The binder covers a mostly helical surface of a fungal inhibitor I9 domain-containing protein. One target helix presents lysines and aspartates and ends in a short glycine-containing loop, beside the end of a strand and a second helical stretch. The binder is an antibody Fv, numbered sequentially along each chain. All structures and binding outcomes here come from prediction, and none has been measured.

Target sequence: MTSSVYIVRFKEDATPADVYKIKKDLVDSGAEITHEYTLIKAVAVKLPDAEISTLETHPSVAQVEKDQEVKAY

Starting Fv: VH: QVQLVQSGAEVKKPGSSVKVSCKTSGGSVAFHSTNWVRQAPGQGPEWMGRVGWLADTPNYAQKFQGRITITADKSTSTAYMELSSLTSEDTAIYYCARKNTETLDNALAYWGQGTLVTVSS VL: QSVLTQPPSASGTPGQRVTISCSGSSSNIGAYGVNWYQHLPGTAPKLLMSSNNNRPSGVPARFSGSKSGTSASLAISGLRSEDEADYYCASYDSSIYNDVFGGGTKLTVL

Backbone model:
Amino acid sequence: MTSSVYIVRFKEDATPADVYKIKKDLVDSGAEITHEYTLIKAVAVKLPDAEISTLETHPSVAQVEKDQEVKAY
Amino acid sequence: QVQLVQSGAEVKKPGSSVKVSCKTSGGSVAFHSTNWVRQAPGQGPEWMGRVGWLADTPNYAQKFQGRITITADKSTSTAYMELSSLTSEDTAIYYCARKNTETLDNALAYWGQGTLVTVSS
Amino acid sequence: QSVLTQPPSASGTPGQRVTISCSGSSSNIGAYGVNWYQHLPGTAPKLLMSSNNNRPSGVPARFSGSKSGTSASLAISGLRSEDEADYYCASYDSSIYNDVFGGGTKLTVL
């Protein structure tokens, strides 16, 4: 089972309760939150690559992107 | 309506293994875990472990580490709990249970019917 | 032995108020609160109370709960014969990373 870190961005209209619930749902389902972004509504999560399409079905999730290494130019 | 349906009762000899199934119907299996709780005669319930449906990462009570395996099969919406090296102390009713994903609390709102496992020579 | 402590039995007569106590620690009830389950032999356990005092839909209003520090209480007012059952408190315990239960209280309606 191959896992990666993904950036999960929440919907702009997500309430504080919605944000708490999606974070709880992620943890309850076995995903690991590795970072919480304070300036945007997003978390970094580690989960199996095969499960991304399932995560995208969550009603509070707007976008899921794989966390890629940033190269300096 | 969420329902959890477990496999039937089993009679086992000491030293053997048992594998109990728990099929979820109704509601989504995503974003939660299936928990396993047992209750021996004359004892309170005992949490054994859980498996998450998104990451398939089990957590086990330390008492059962080394002889318990909890897995999830998404294609059949079925979780399994396997307990090895059985002794008479493992005679109990085994339950699967899960949270209500429509609320913020952590309580186990949905329970299977229970599976009696009897360990005797 | 159970991590949470309950009296092994309780009793009352119809119409009375009865309470069932549950004693824990700072690593369980103190930090995470308590849930309560009603269990009738031969059936699955039923969630009776969550988050100390939240009553799920379908549970009669005569059931109530409270928490004080590391202890919790379930109260049943207007006791009825159908309330005769086993009652379990439960929580999460961060020191052992487990969900934990009480040993149960057998309630008898006289």

Binder residues are labelled heavy-chain or light-chain, and the others belong to the target. Each mutant is compared with the parent, the best design so far, which is initially the starting Fv.

The heavy-chain A55L mutant is predicted to bind the target more weakly. In the parent, this CDR-H2 alanine lies against target G30 and shares a backbone hydrogen bond with S29. With leucine, the Fv cannot be placed reliably, perhaps because the longer side chain fits poorly against the loop.

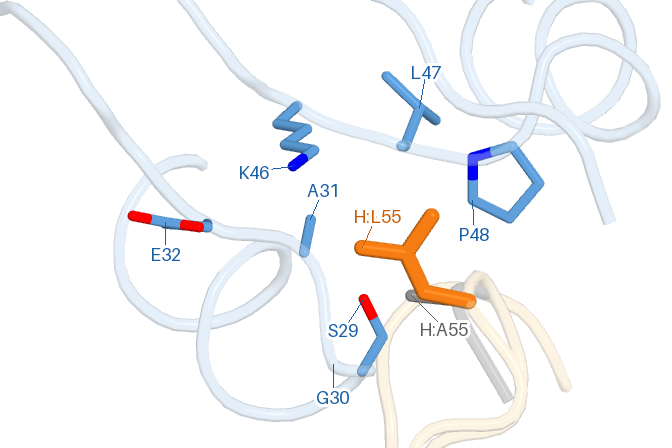
Heavy-chain A55L overlaid on the parent's pose, with the old side chain gray, the new one orange and target residues, including S29 and G30, blue. In every panel, a dashed line is a polar contact in that particular model; only those that persist from model to model count as bonds in the text.

With heavy-chain L54T, the complex is expected to be less stable. The leucine rests against target S29, L47, E51 and T54, and its backbone bonds to that of S29. The mutant has no dependable pose, and the shorter, more polar threonine probably cannot cover the same patch.

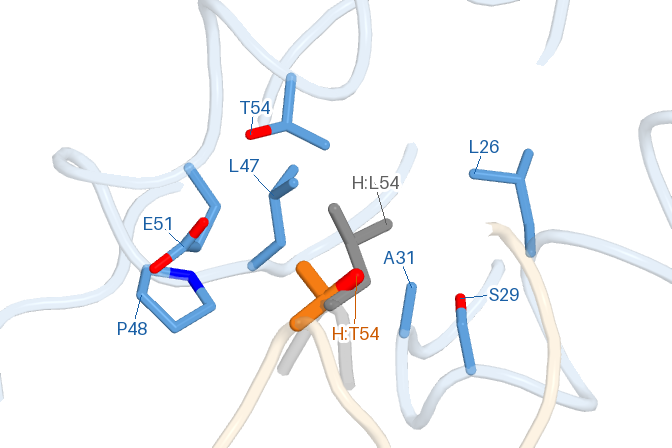
Heavy-chain L54T on the parent's pose, near target S29, L47, E51 and T54.

Heavy-chain A55E is a weaker predicted binder than the parent. The alanine's contacts with target S29 and G30 give way to an uncertain placement. One possible reason is the cost of taking a carboxylate out of water beside a largely nonpolar surface.

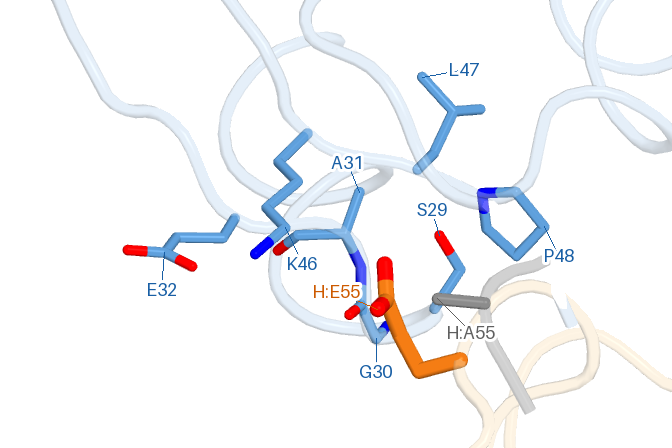
Heavy-chain A55E on the parent's pose, near target G30, E32 and K46.

All told, the mutant with heavy-chain A55I and L104E is modelled as binding more weakly. The alanine meets target G30, while the CDR-H3 leucine lies against Y20 and K21. No clear binding mode emerges. Glutamate may be a poor replacement for that nonpolar contact, but either substitution could be responsible.

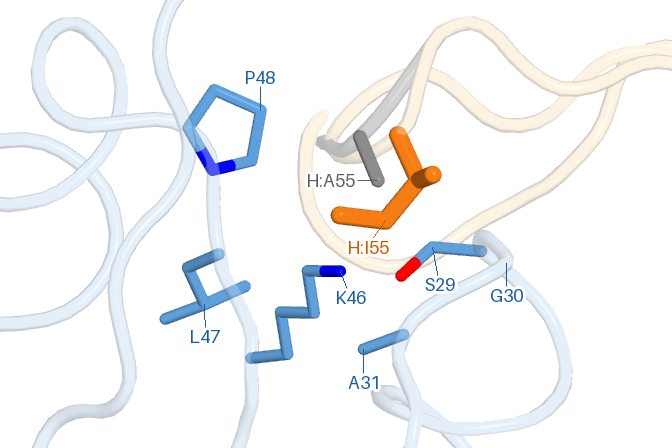
Heavy-chain A55I with target S29, G30, A31 and P48.

If the parent acquires heavy-chain A30H and G52H, the computed complex is less stable. The alanine only grazes target T54, and the glycine just reaches D28, S29 and G30. The histidines cannot be located with confidence, though a ring replacing glycine could crowd the approach of CDR-H2.

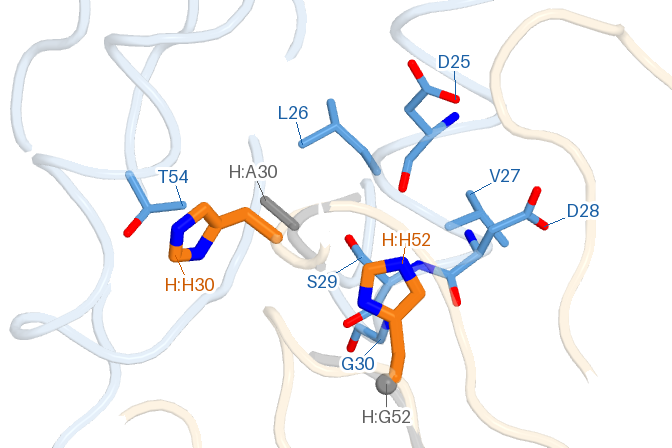
Heavy-chain A30H and G52H on the parent's pose, near target D28, S29, G30 and T54.

Heavy-chain G52N with L104F makes a weaker predicted binder. The glycine beside target D28 to G30 gains a side chain, and the leucine on Y20 and K21 becomes aromatic. Added bulk at either site could explain why the pose is unsettled, but the two effects are not separated.

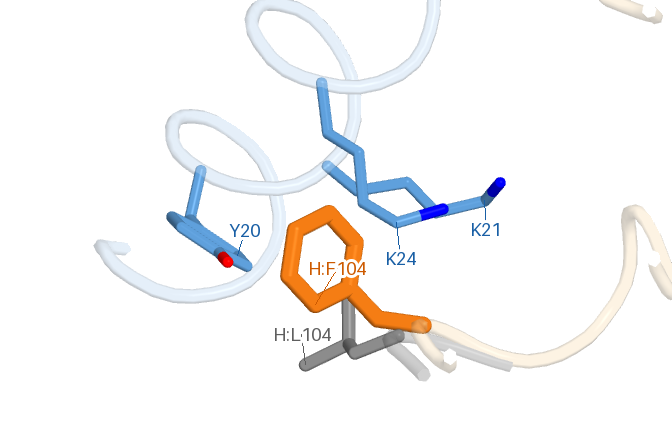
Heavy-chain L104F on the parent's pose, near target Y20, K21 and K24.

The mutant carrying heavy-chain F31K and W53S is predicted to bind more weakly. The CDR-H1 phenylalanine sits against target D25, L55 and H58, and the tryptophan brushes S29. Without the two rings there is no convincing pose, which suggests that any attraction between lysine and D25 fails to compensate.

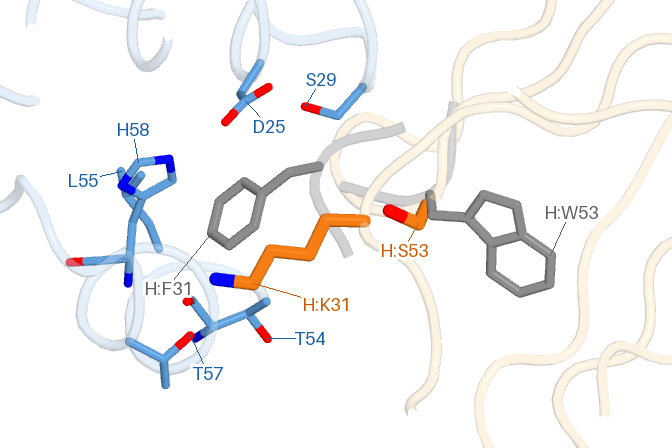
Heavy-chain F31K and W53S on the parent's pose, near target D25, S29, L55 and H58.

With heavy-chain F31R and K99Y, the complex is expected to be less stable. The pair removes both the ring against target L55 and H58 and the CDR-H3 lysine's salt bridge to D28. Either loss could matter, and the new contacts are too uncertain to read.

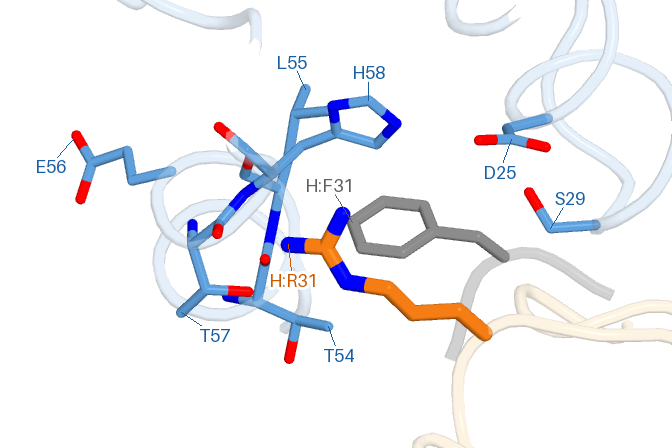
Heavy-chain F31R on the parent's pose, near target D25, L55 and H58.

Relative to the parent, heavy-chain A55F with L104E is a weaker binder in the model. A large ring replaces the methyl group at target G30, and a charge replaces the leucine on Y20 and K21. The placement is unreliable, so crowding and lost packing are both only possible causes.

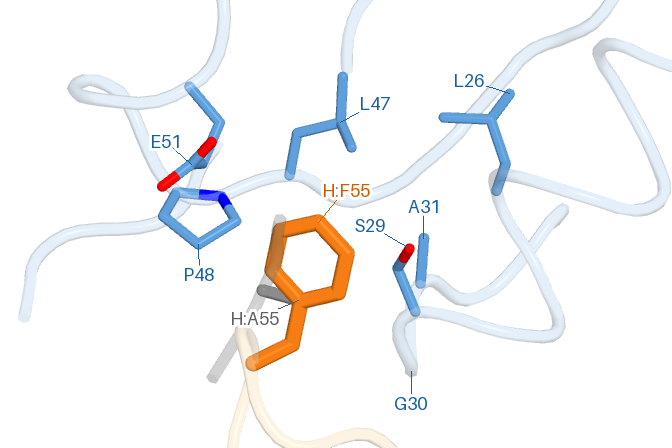
Heavy-chain A55F with target S29, G30, L47 and P48.

Overall, the heavy-chain A30M and F31H mutant is computed to bind more weakly. The alanine scarcely reaches target T54, whereas the phenylalanine contacts D25, L55 and H58. No firm pose results. Histidine may be too polar for that patch, although the methionine could also be at fault.

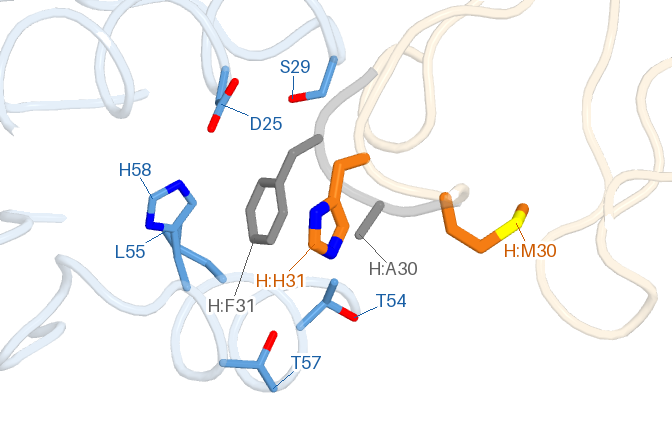
Heavy-chain A30M and F31H on the parent's pose, near target D25, T54, L55 and H58.

Adding heavy-chain S33A and N106R leaves the predicted complex less stable. The serine lightly touches target D28, as the asparagine does K24. Losing a hydroxyl and bringing a positive charge near K24 could each hurt, but the mutant's geometry is too doubtful to say.

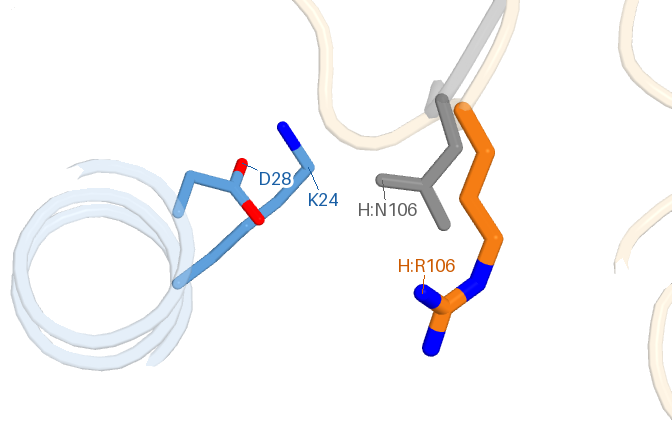
Heavy-chain N106R on the parent's pose, near target K24 and D28.

Heavy-chain L54P is a weaker predicted binder than the parent. The leucine's packing and backbone bond to target S29 give way to an ill-defined interface. Proline constrains the backbone, has no amide hydrogen and, like threonine, probably lacks the reach of leucine.

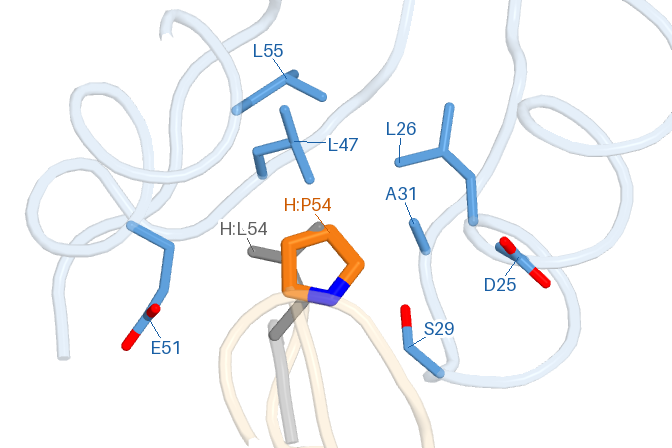
Heavy-chain L54P with target S29, L47 and E51.

The heavy-chain H32Y mutant is expected to bind more weakly. The histidine makes only glancing contact with target D28 and S29, yet with tyrosine the Fv finds no reliable position. This part of CDR-H1 may have little room for a larger ring.

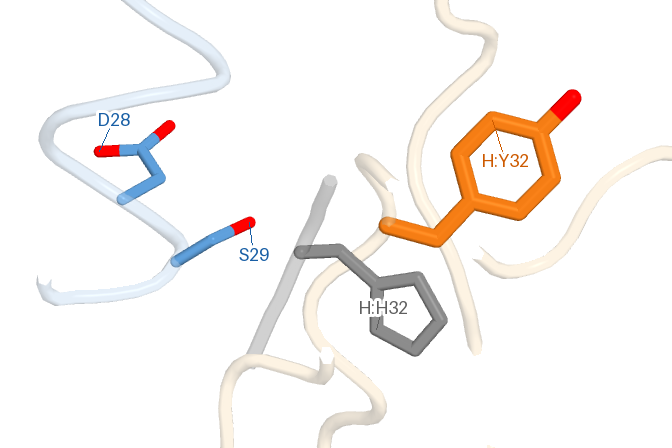
Heavy-chain H32Y with target D28 and S29.

If the parent takes on heavy-chain A55L and L104Q, the modelled complex is less stable. Neither the contact at target G30 nor those at Y20 and K21 can be traced reliably in the mutant. Heavy-chain A55L is already unfavorable alone, so this says little about the glutamine.

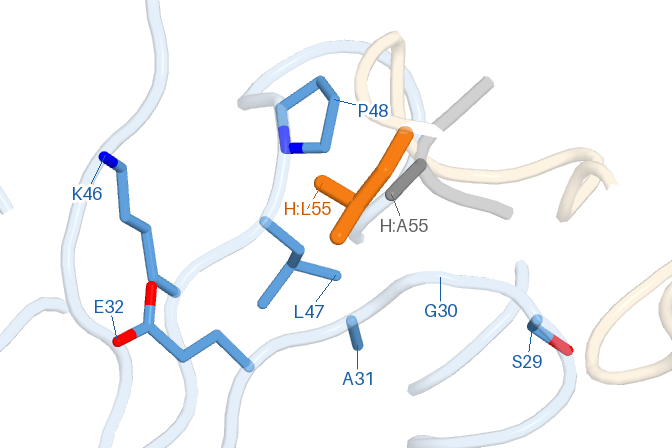
Heavy-chain A55L with target S29, G30, L47 and P48.

Heavy-chain K99R with light-chain I96F makes a stronger predicted binder, and both carry into the new parent. Where the lysine forms a salt bridge with target D28, the arginine bridges to D25 as well and lies against K24, whose like charge remains close. Heavy-chain S33 gains a hydrogen bond to the D28 backbone, while heavy-chain D56 loses its contact with target M1. Light-chain position 96 has no consistent target contact before or after. The broad guanidinium group is therefore the likelier cause, though it is not tested alone.

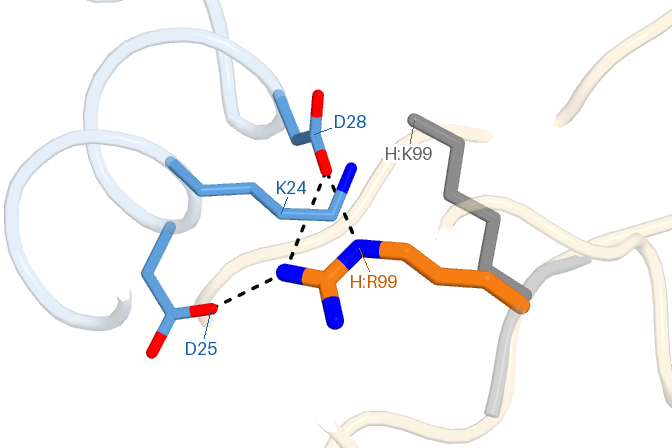
Heavy-chain K99R with target K24, D25 and D28.

The heavy-chain H32T mutant is predicted to bind more strongly and becomes the parent. Threonine, like histidine, only skims target D28 and S29, so the contacts do not explain the gain. A preference for a smaller side chain would fit both this result and the one for tyrosine.

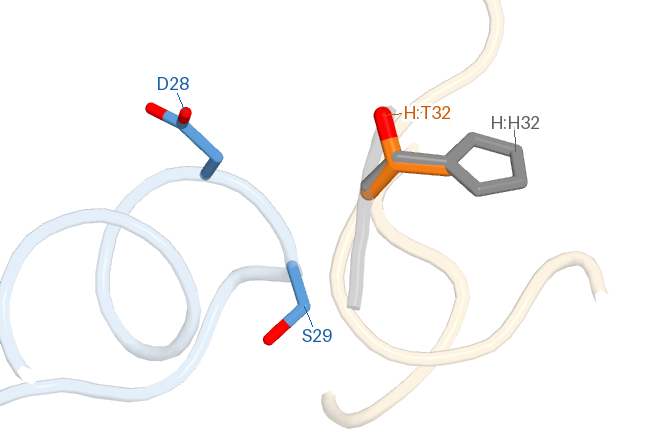
Heavy-chain H32T with target D28 and S29.

With heavy-chain A55V and D56I, the complex is expected to be more stable, and both substitutions are kept. Valine retains the backbone bond to target S29 and extends the packing from G30 to A31, L47 and P48. The aspartate just reaches S29, and the isoleucine has no lasting target contact. Heavy-chain K74 stops packing against E51 but keeps its salt bridge. Compact valine plausibly fills a shallow space that suits leucine poorly, although it arrives with a second substitution and on a different parent.

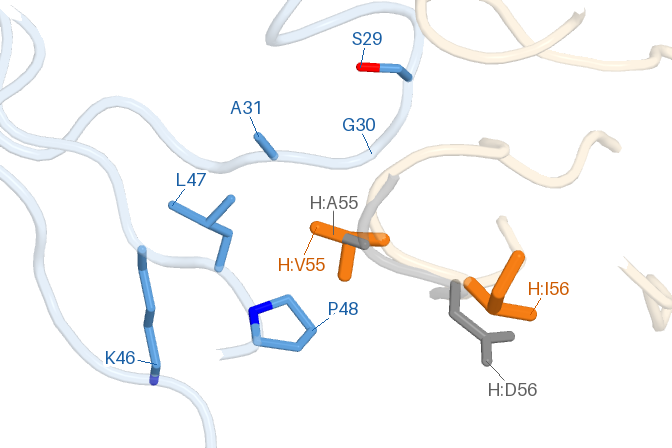
Heavy-chain A55V and D56I with target S29, G30, A31, L47 and P48.

The best design carries heavy-chain H32T, A55V, D56I and K99R, plus light-chain I96F. It is predicted to bind far better than the starting Fv, with moderate confidence in the modelled interface.

Final Fv: VH: QVQLVQSGAEVKKPGSSVKVSCKTSGGSVAFTSTNWVRQAPGQGPEWMGRVGWLVITPNYAQKFQGRITITADKSTSTAYMELSSLTSEDTAIYYCARRNTETLDNALAYWGQGTLVTVSS VL: QSVLTQPPSASGTPGQRVTISCSGSSSNIGAYGVNWYQHLPGTAPKLLMSSNNNRPSGVPARFSGSKSGTSASLAISGLRSEDEADYYCASYDSSFYNDVFGGGTKLTVL

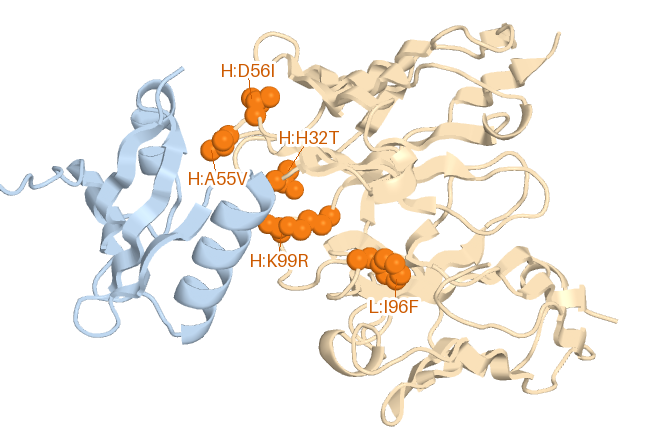
The whole final complex, with the target pale blue, the binder pale orange and side chains that differ from the start as orange spheres.

The predictions favor an interface carried by the heavy chain. At the end of the target's charged helix, the backbones of heavy-chain W53, L54 and V55 hydrogen-bond to the backbone of S29. Nonpolar side chains surround these bonds: leucine at heavy-chain 54 against target E51 and T54, compact valine at heavy-chain 55 against G30, A31, L47 and P48, and phenylalanine at heavy-chain 31 against D25, T54, L55 and H58.

Along the charged helix, the models favor arginine at heavy-chain 99 to span target D25 and D28, serine at heavy-chain 33 to bond to the D28 backbone, and a small residue such as threonine at heavy-chain 32. Heavy-chain L104 covers target Y20 and K21, while heavy-chain T101, N106 and K74 add polar links to K21, K24 and E51, respectively.

The predictions argue against threonine or proline at heavy-chain 54, long or acidic side chains at heavy-chain 55, and tyrosine at heavy-chain 32. Replacing heavy-chain F31, G52 or L104 also looks unfavorable, though that evidence comes only from paired substitutions.